Tuning a nanobody against FliW

The target is the flagellar assembly factor FliW from Niallia: MEIKTKFHGNVAIEKDKIIRFEQGLPGFEEEKEFYILPLEGGADLFVLQSVATPSLAFVMIDPFLYFKEYAVKIPEDVKELLNIQDTKEVVIFSLLTIKEELKSITANLQGPIVINDRLKRGKQVILVDSDYQTKHELFLFKEQKEGSK

The starting binder is a nanobody: QVQLVESGGGSVQAGGSLRLSCAASGQTSRIFIMGWFRQAPGKEREGVAALNVALGITYYADSVKGRFTVSLDNAKNTVYLQMNSLKPEDTALYYCAAVTPKGRSKSDLLEFNYWGQGTQVTVSA

Co-folded model of the target and the binder:
């Protein structure tokens, strides 16, 4: 099956790898099916692409590679919704927001994308009992100095 | 480890053009952002342009918008800075820099953690 995508052009996708979001995403509740595409040349970047809407896609990271102390306690109602029976089934992503072109990049650590990778079911989960932010700074261009060695 | 080598600097008259190159080698698959910085004598280093490697999204400082273009050749792991309509105030030592994920920063903020040696650009009136 072939779909049009925001960042990859036309892509042949495998139907059994389509991820079902029964509740859609906040603000996009009618978007029920997404496909994950890796970005070449940018290690550990991914795109959550709407199957139905080519212009709708979200750039994501594996937050555990970028935020050493990040931890997610998945709420029990989410575990039931996604039929999570083993934590090894779970894949977690954080959505990125790119502001003012590339001047600023933030990650939504409060609202991770939680996926049961075995059953291909997903939800954006709000971590209400955490101090995590929806716009956690990942990169800010203007005041960069020579980095750590 | 990532190594960055700039080239393409030189002298040009105002209104002219130059193209800088920055060849990246080593563990280049981890590069998140490539950027260009410059430092004029007696001034602080300033950001000029940047490019996210995977998406091709770019950023330009206001002083260079419309005159400078950053681009990437993935096959050669090389980022370019095309500098058009050059002005004497563009005279500086130009550095290429790269951002990679590091996971050990106290702030978790990604920083440019690899830098080239710099290439001189001189623009005469």
């Amino acid at each position: 099956m072939e779909i049009k995508t925001k960042f990859h052009g036309n892509v042949a996708i495998e139907k059994d790898k389509i991820i079902r979001f029964e509740q859609g995403l906040p603000g996009f509740e009618e978007e029920k099916e997404f496909y994950i595409l890796p970005l070449e040349g940018g290690a550990d970047l991914f795109v959550l692409q709407s199957v139905a809407t080519p212009s709708l896609a979200f750039v994501m990271i594996d937050p555990f590679l970028y935020f050493k102390e990040y931890a997610v306690k998945i709420p029990e109602d989410v575990k039931e919704l996604l039929n999570i029976q083993d934590t090894k089934e779970v894949v977690i992503f954080s959505l990125l927001t790119i502001k003012e072109e590339l001047k600023s990049i933030t990650a939504n650590l409060q609202g991770p994308i939680v996926i049961n990778d075995r059953l291909k079911r997903g939800k954006q989960v709000i971590l209400v009992d955490s101090d995590y932010q929806t716009k956690h700074e990942l990169f800010l261009f203007k005041e960069q100095k020579e980095g750590s060695k | 480890q990532v190594q960055l080598v700039e080239s393409g600097g030189g002298s040009v008259q105002a209104g002219g053009s130059l193209r800088l190159s920055c060849a990246a080698s080593g563990q280049t698959s981890r590069i998140f952002i490539m950027g260009w910085f410059r430092q004029a004598p007696g001034k602080e280093r300033e950001g000029v342009a940047a490019l996210n490697v995977a998406l091709g999204i770019t950023y330009y400082a206001d002083s260079v918008k419309g005159r400078f273009t950053v681009s990437l050749d993935n096959a050669k792991n090389t980022v370019y800075l095309q500098m058009n309509s050059l002005k004497p105030e563009d005279t500086a030592l130009y550095y290429c820099a790269a951002v990679t994920p590091k996971g050990r920063s106290k702030s978790d903020l990604l920083e440019f953690n690899y830098w080239g040696q710099g290439t001189q650009v001189t623009v005469s009136a």

The site is largely hydrophobic. The nanobody's CDR2 loop rests on FliW F7, L39, L45 and I98, CDR3 covers FliW Y66, L138 and F139, and CDR1 reaches FliW A43 and D44. Both chains are numbered sequentially, with no antibody scheme.

Every structure and every effect on binding here is computed, not measured. Each trial mutates the parent, the best design so far, and only an improvement replaces it.

Trial 1. What does D108->S do in CDR3, where the aspartate only grazes FliW F67?

Prediction: The modelled interface is essentially unchanged. Serine just brushes FliW E137, so the charge at this peripheral position seems dispensable.

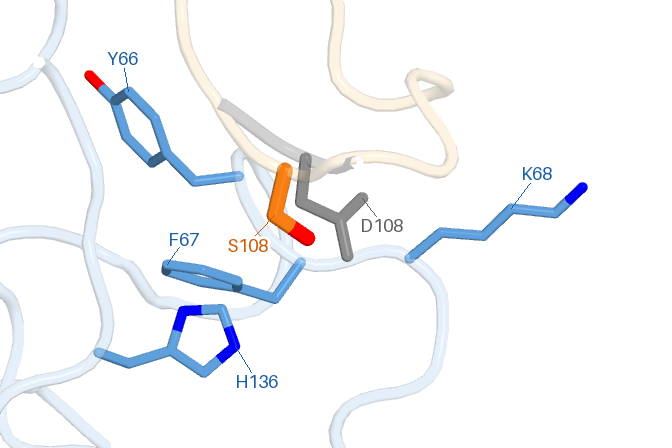
D108->S, with the old side chain gray, the new one orange, and FliW Y66, F67, K68 and H136 blue. Dashes in these pictures mark polar contacts in a single prediction; the text counts only contacts that most of the models share.

Trial 2. L110 in CDR3 lies against FliW Y66 and L138 and shares a backbone hydrogen bond with the latter. What follows from L110->E?

Prediction: The modelled interface deteriorates. Glutamate keeps the bond and the packing with FliW L138 but loses Y66. A charged group probably fits poorly between these hydrophobic side chains.

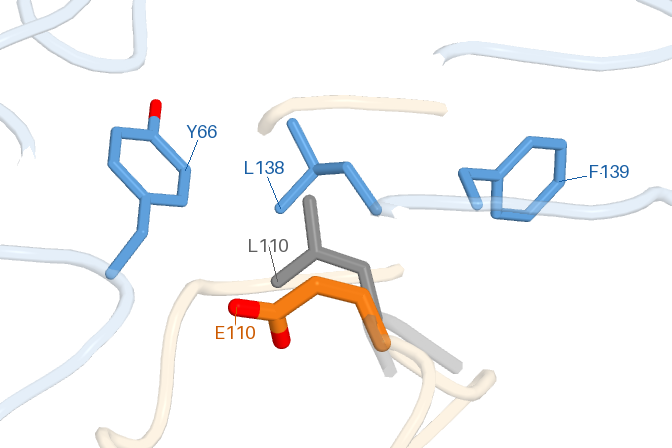
L110->E beside FliW Y66, L138 and F139.

Trial 3. How does L110->N, a neutral replacement for the same leucine, fare?

Prediction: This is also expected to be a weaker binder. Asparagine leaves FliW Y66 and L138 for L140 and K142, hydrogen bonding to the L140 backbone. That apparently cannot repay the lost contacts.

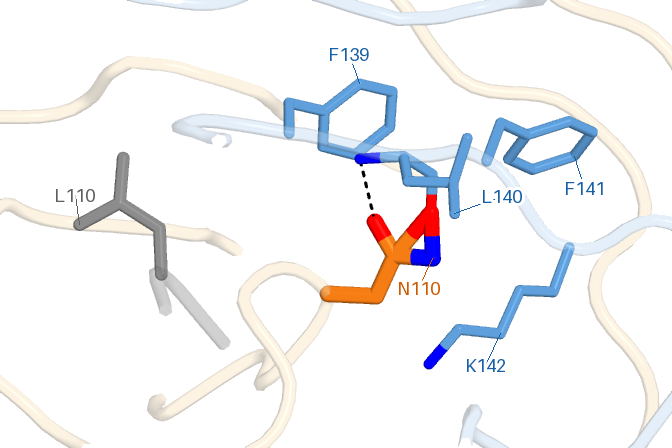
L110->N near FliW F139, L140, F141 and K142, with the old binder laid onto the new pose.

Trial 4. R104 in CDR3 has no consistent partner on the target. What happens with R104->I?

Prediction: The modelled interface improves, and this becomes the parent. Isoleucine rests on FliW F67, while its backbone hydrogen bonds to the backbones of FliW Y66 and K68. A beta-branched side chain favors an extended conformation, which may help this pairing.

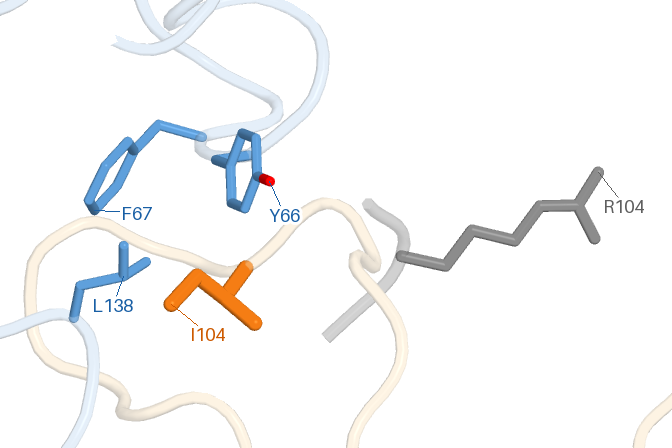
R104->I near FliW Y66, F67 and L138, with the old binder laid onto the new pose.

Trial 5. V53 in CDR2 sits against FliW G41. What does the longer side chain of V53->L do?

Prediction: Expected binding stays about level. Leucine only skims FliW G41, and a glycine likely offers little surface for the extra carbon to cover.

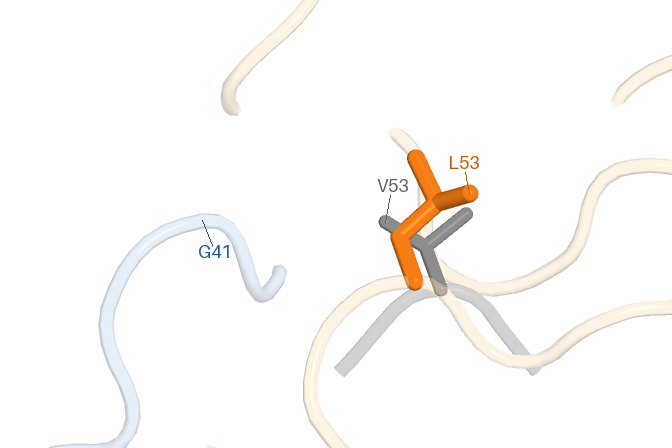
V53->L beside FliW G41.

Trial 6. L109 in CDR3 contacts FliW E137, L138 and F139. What comes of L109->T?

Prediction: The variant is expected to be a stronger binder, so T109 joins I104 in the parent. Threonine packs only against FliW E137, while the nanobody's L55 picks up FliW I98. A small polar residue may suit the neighboring glutamate, but the contacts do not clearly explain the gain.

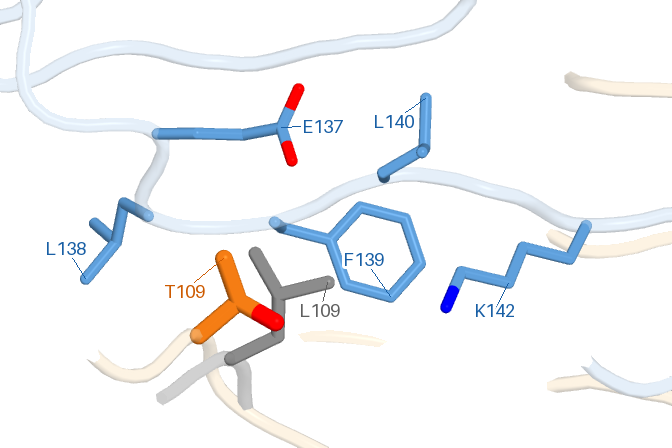
L109->T with FliW E137, L138, F139, L140 and K142.

Trial 7. In the parent, R30 in CDR1 grazes FliW A43 and L65. In CDR2, A50 meets FliW F141, and Y59 meets FliW K103, F139 and F141. How does R30->Y/A50->P/Y59->M turn out?

Prediction: The modelled interface deteriorates sharply, and the nanobody can no longer be placed reliably. Proline may distort the strand at position 50, and methionine gives up an aromatic ring, but the mutations' effects cannot be separated.

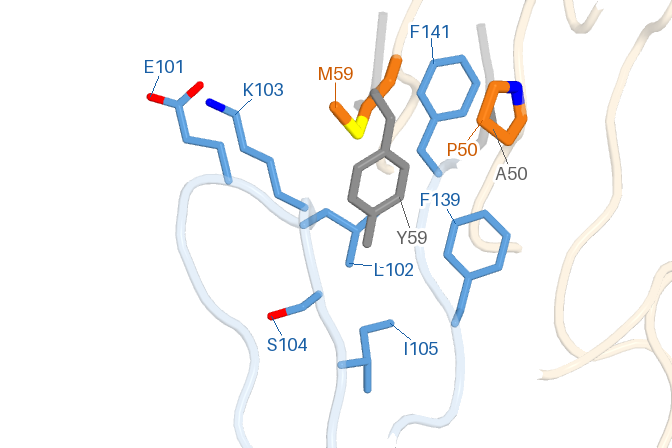
A50->P/Y59->M with FliW residues including K103, F139 and F141.

Trial 8. In CDR2, L55 nestles among FliW L39, L45, V59 and I98, and I57 touches FliW I98 and E100. F112 in CDR3 lies on FliW F139. What about L55->M/I57->T/F112->Y?

Prediction: A much weaker binder is expected, with no dependable binding geometry. Making these hydrophobic positions more flexible or polar together may spoil their fit, though no single mutation can be blamed.

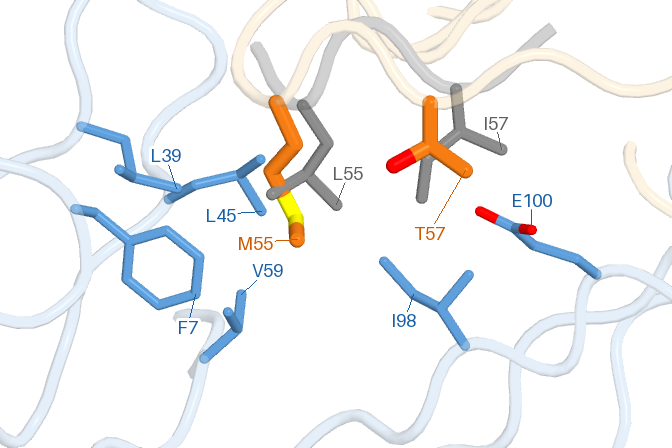
L55->M/I57->T with FliW F7, L39, L45, V59, I98 and E100.

Trial 9. S29 in CDR1 hydrogen bonds to FliW A43, backbone to backbone. What does S29->W change?

Prediction: The modelled interface holds steady. The bond survives and tryptophan adds no packing, suggesting that this position works through its main chain.

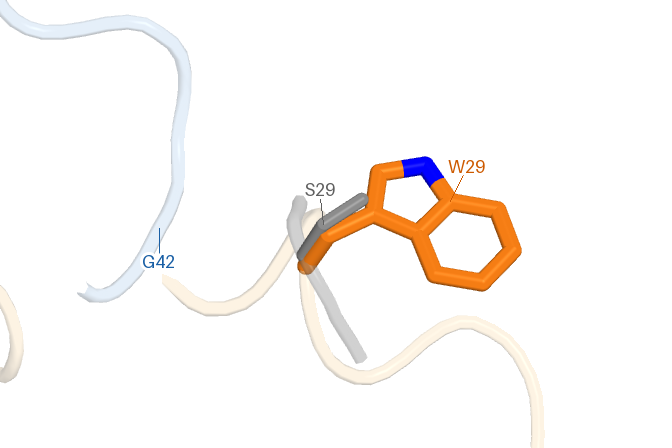
S29->W near FliW G42.

Trial 10. V53 still rests on FliW G41. How does V53->L behave now that the parent carries T109?

Prediction: Again, expected binding hardly moves. Leucine makes the same glancing contact, so valine stays.

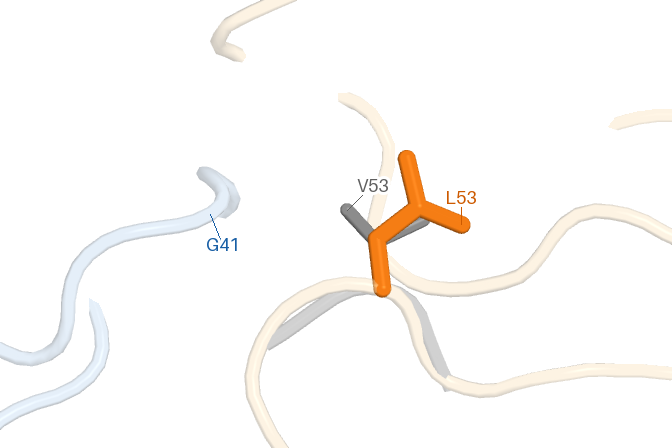
V53->L next to FliW G41.

Trial 11. What happens when R30->S shortens the arginine that brushes FliW A43 and L65?

Prediction: The modelled interface is about as good as before. Serine keeps a faint contact with FliW A43. The starting design's salt bridge from R30 to FliW D44 is already absent in the parent, so there is probably little to lose.

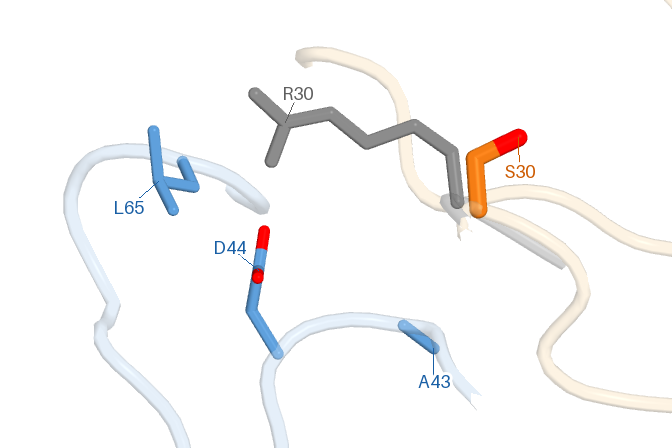
R30->S with FliW A43, D44 and L65.

Trial 12. I104 lies on FliW F67 and pairs with the backbone on either side of it. What does the reversal I104->R do in this parent?

Prediction: The modelled interface deteriorates greatly. Arginine scarcely reaches FliW K68, and both the packing and the backbone bonds disappear. This supports the idea that isoleucine holds this part of CDR3 against the target.

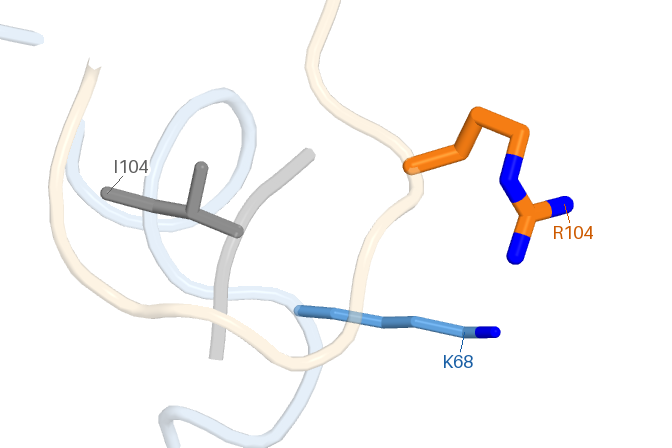
I104->R near FliW K68, with the old binder laid onto the new pose.

Trial 13. Y59 presses against FliW K103, F139 and F141. How does the larger ring of Y59->W fare?

Prediction: The variant is expected to be a weaker binder. Tryptophan keeps FliW K103 and F141 but trades F139 for E143. The nanobody's G47 and Y60 also lose backbone hydrogen bonds to the target, so the bulk may displace its neighbors.

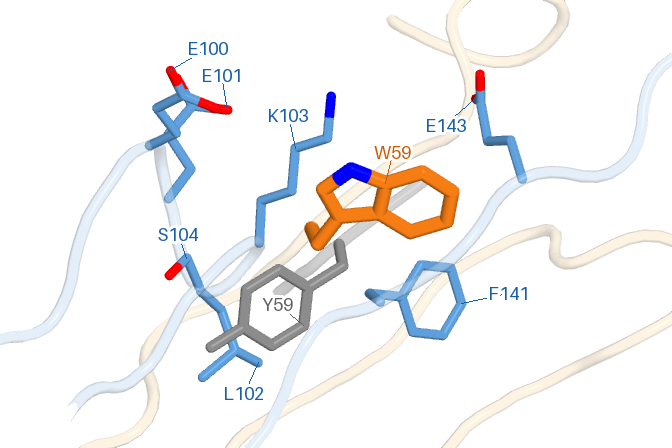
Y59->W among FliW residues including L102, K103, F141 and E143.

Trial 14. What does L110->D do at the leucine that rests on FliW Y66 and L138?

Prediction: The modelled interface deteriorates severely, leaving no trustworthy pose from which to read contacts. Burying a short, charged side chain on this nonpolar patch is probably costly.

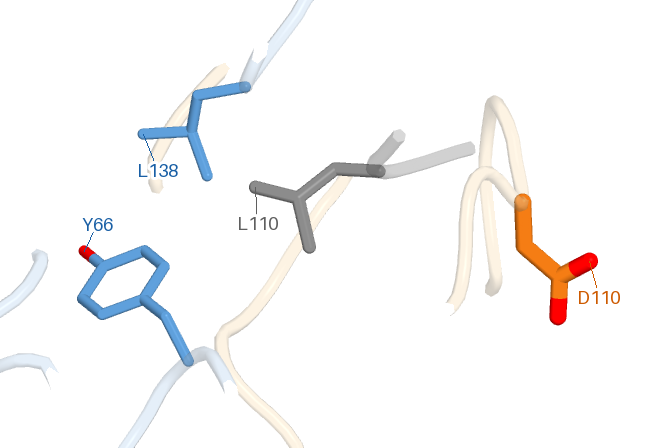
L110->D near FliW Y66 and L138, with the variant laid onto the parent's pose.

Trial 15. And L110->V, which offers the same patch a smaller hydrophobic residue?

Prediction: This too is expected to be a much weaker binder. Valine keeps the backbone bond and touches FliW L138 and F139, but misses Y66. Hydrophobicity alone appears insufficient: leucine's reach and shape probably matter, since no replacement is seen to pack against that tyrosine.

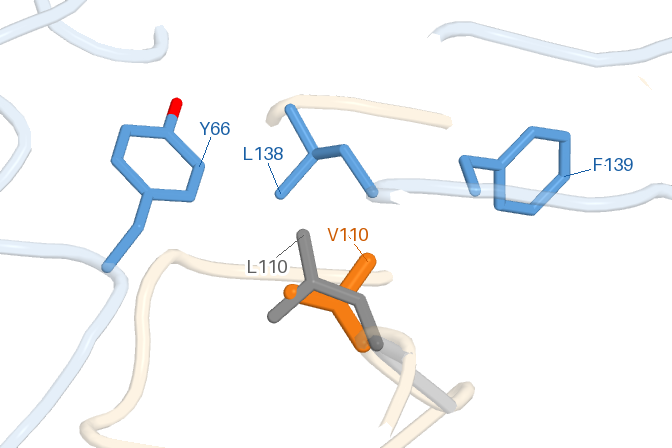
L110->V beside FliW Y66, L138 and F139.

Trial 16. N52 in CDR2 grazes FliW I105, and G103 in CDR3 skims FliW L65 through K68. K106, also in CDR3, forms a salt bridge with FliW D131, lies on FliW Y132 and makes a backbone hydrogen bond to FliW H136. What results from N52->L/G103->R/K106->L?

Prediction: The modelled interface improves, and all three mutations enter the parent. L52 packs against FliW L102. R103 lies along FliW Y66 and K68 and hydrogen bonds to the backbones of FliW F64 and K68. L106 gives up the salt bridge but contacts FliW F67, E69 and H136, with backbone hydrogen bonds to E69 and H136. The added packing and bonding plausibly outweigh the lost charge pair, though the credit belongs to the set.

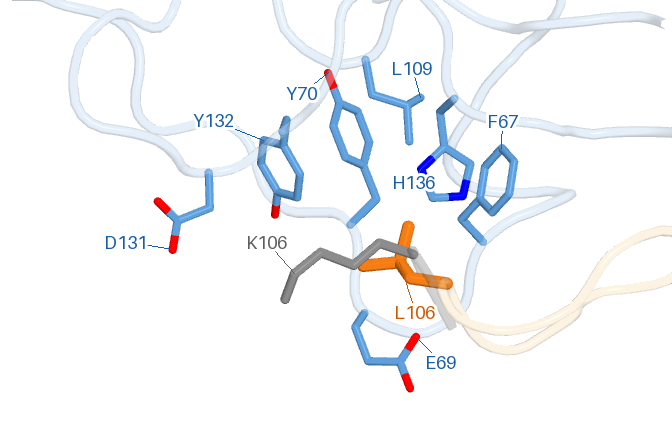
K106->L with FliW residues including F67, E69, D131, Y132 and H136.

Trial 17. K102 in CDR3 lightly touches FliW L65 and Y66. What is the effect of K102->R?

Prediction: Expected binding is much the same, and the parent stands. Arginine makes the same marginal contacts, so either positive residue seems acceptable.

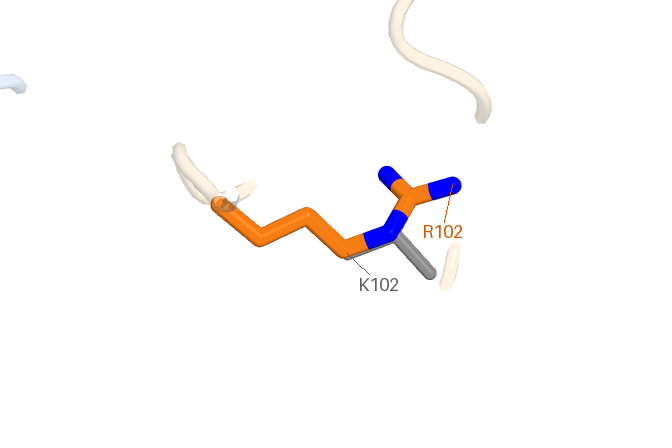
K102->R, with no FliW residue close enough to be drawn.

The best design carries N52->L/G103->R/R104->I/K106->L/L109->T. It has a confidently modelled interface and is expected to be a much stronger binder than the starting nanobody.

Its sequence is: QVQLVESGGGSVQAGGSLRLSCAASGQTSRIFIMGWFRQAPGKEREGVAALLVALGITYYADSVKGRFTVSLDNAKNTVYLQMNSLKPEDTALYYCAAVTPKRISLSDTLEFNYWGQGTQVTVSA

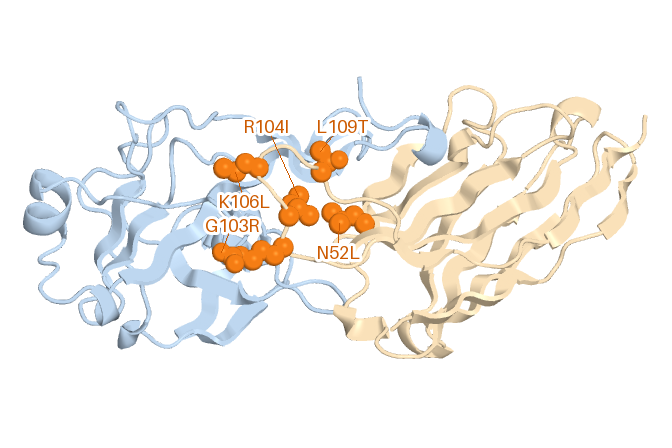
The whole final complex, with FliW pale blue, the nanobody pale orange and the mutated side chains as orange spheres.

Against FliW, the predictions favor a CDR3 that combines hydrophobic packing with backbone pairing. That means isoleucine rather than arginine at binder position 104, against FliW F67, and leucine at 110, spanning FliW Y66 and L138. Threonine is preferred to leucine at binder position 109, and the nanobody's L52, R103 and L106 are favored as a group.

Around these, the favored design keeps nonpolar L55 and I57 by FliW L39 and I98, and small A50 with aromatic Y59 and F112 around FliW F141. Binder positions 29, 30, 53, 102 and 108 tolerate the single mutations tried, without predicted gain. The predictions argue against polar or shorter residues at 110, tryptophan at 59, and either of the combinations that alter 30, 50 and 59 or 55, 57 and 112 as tried here.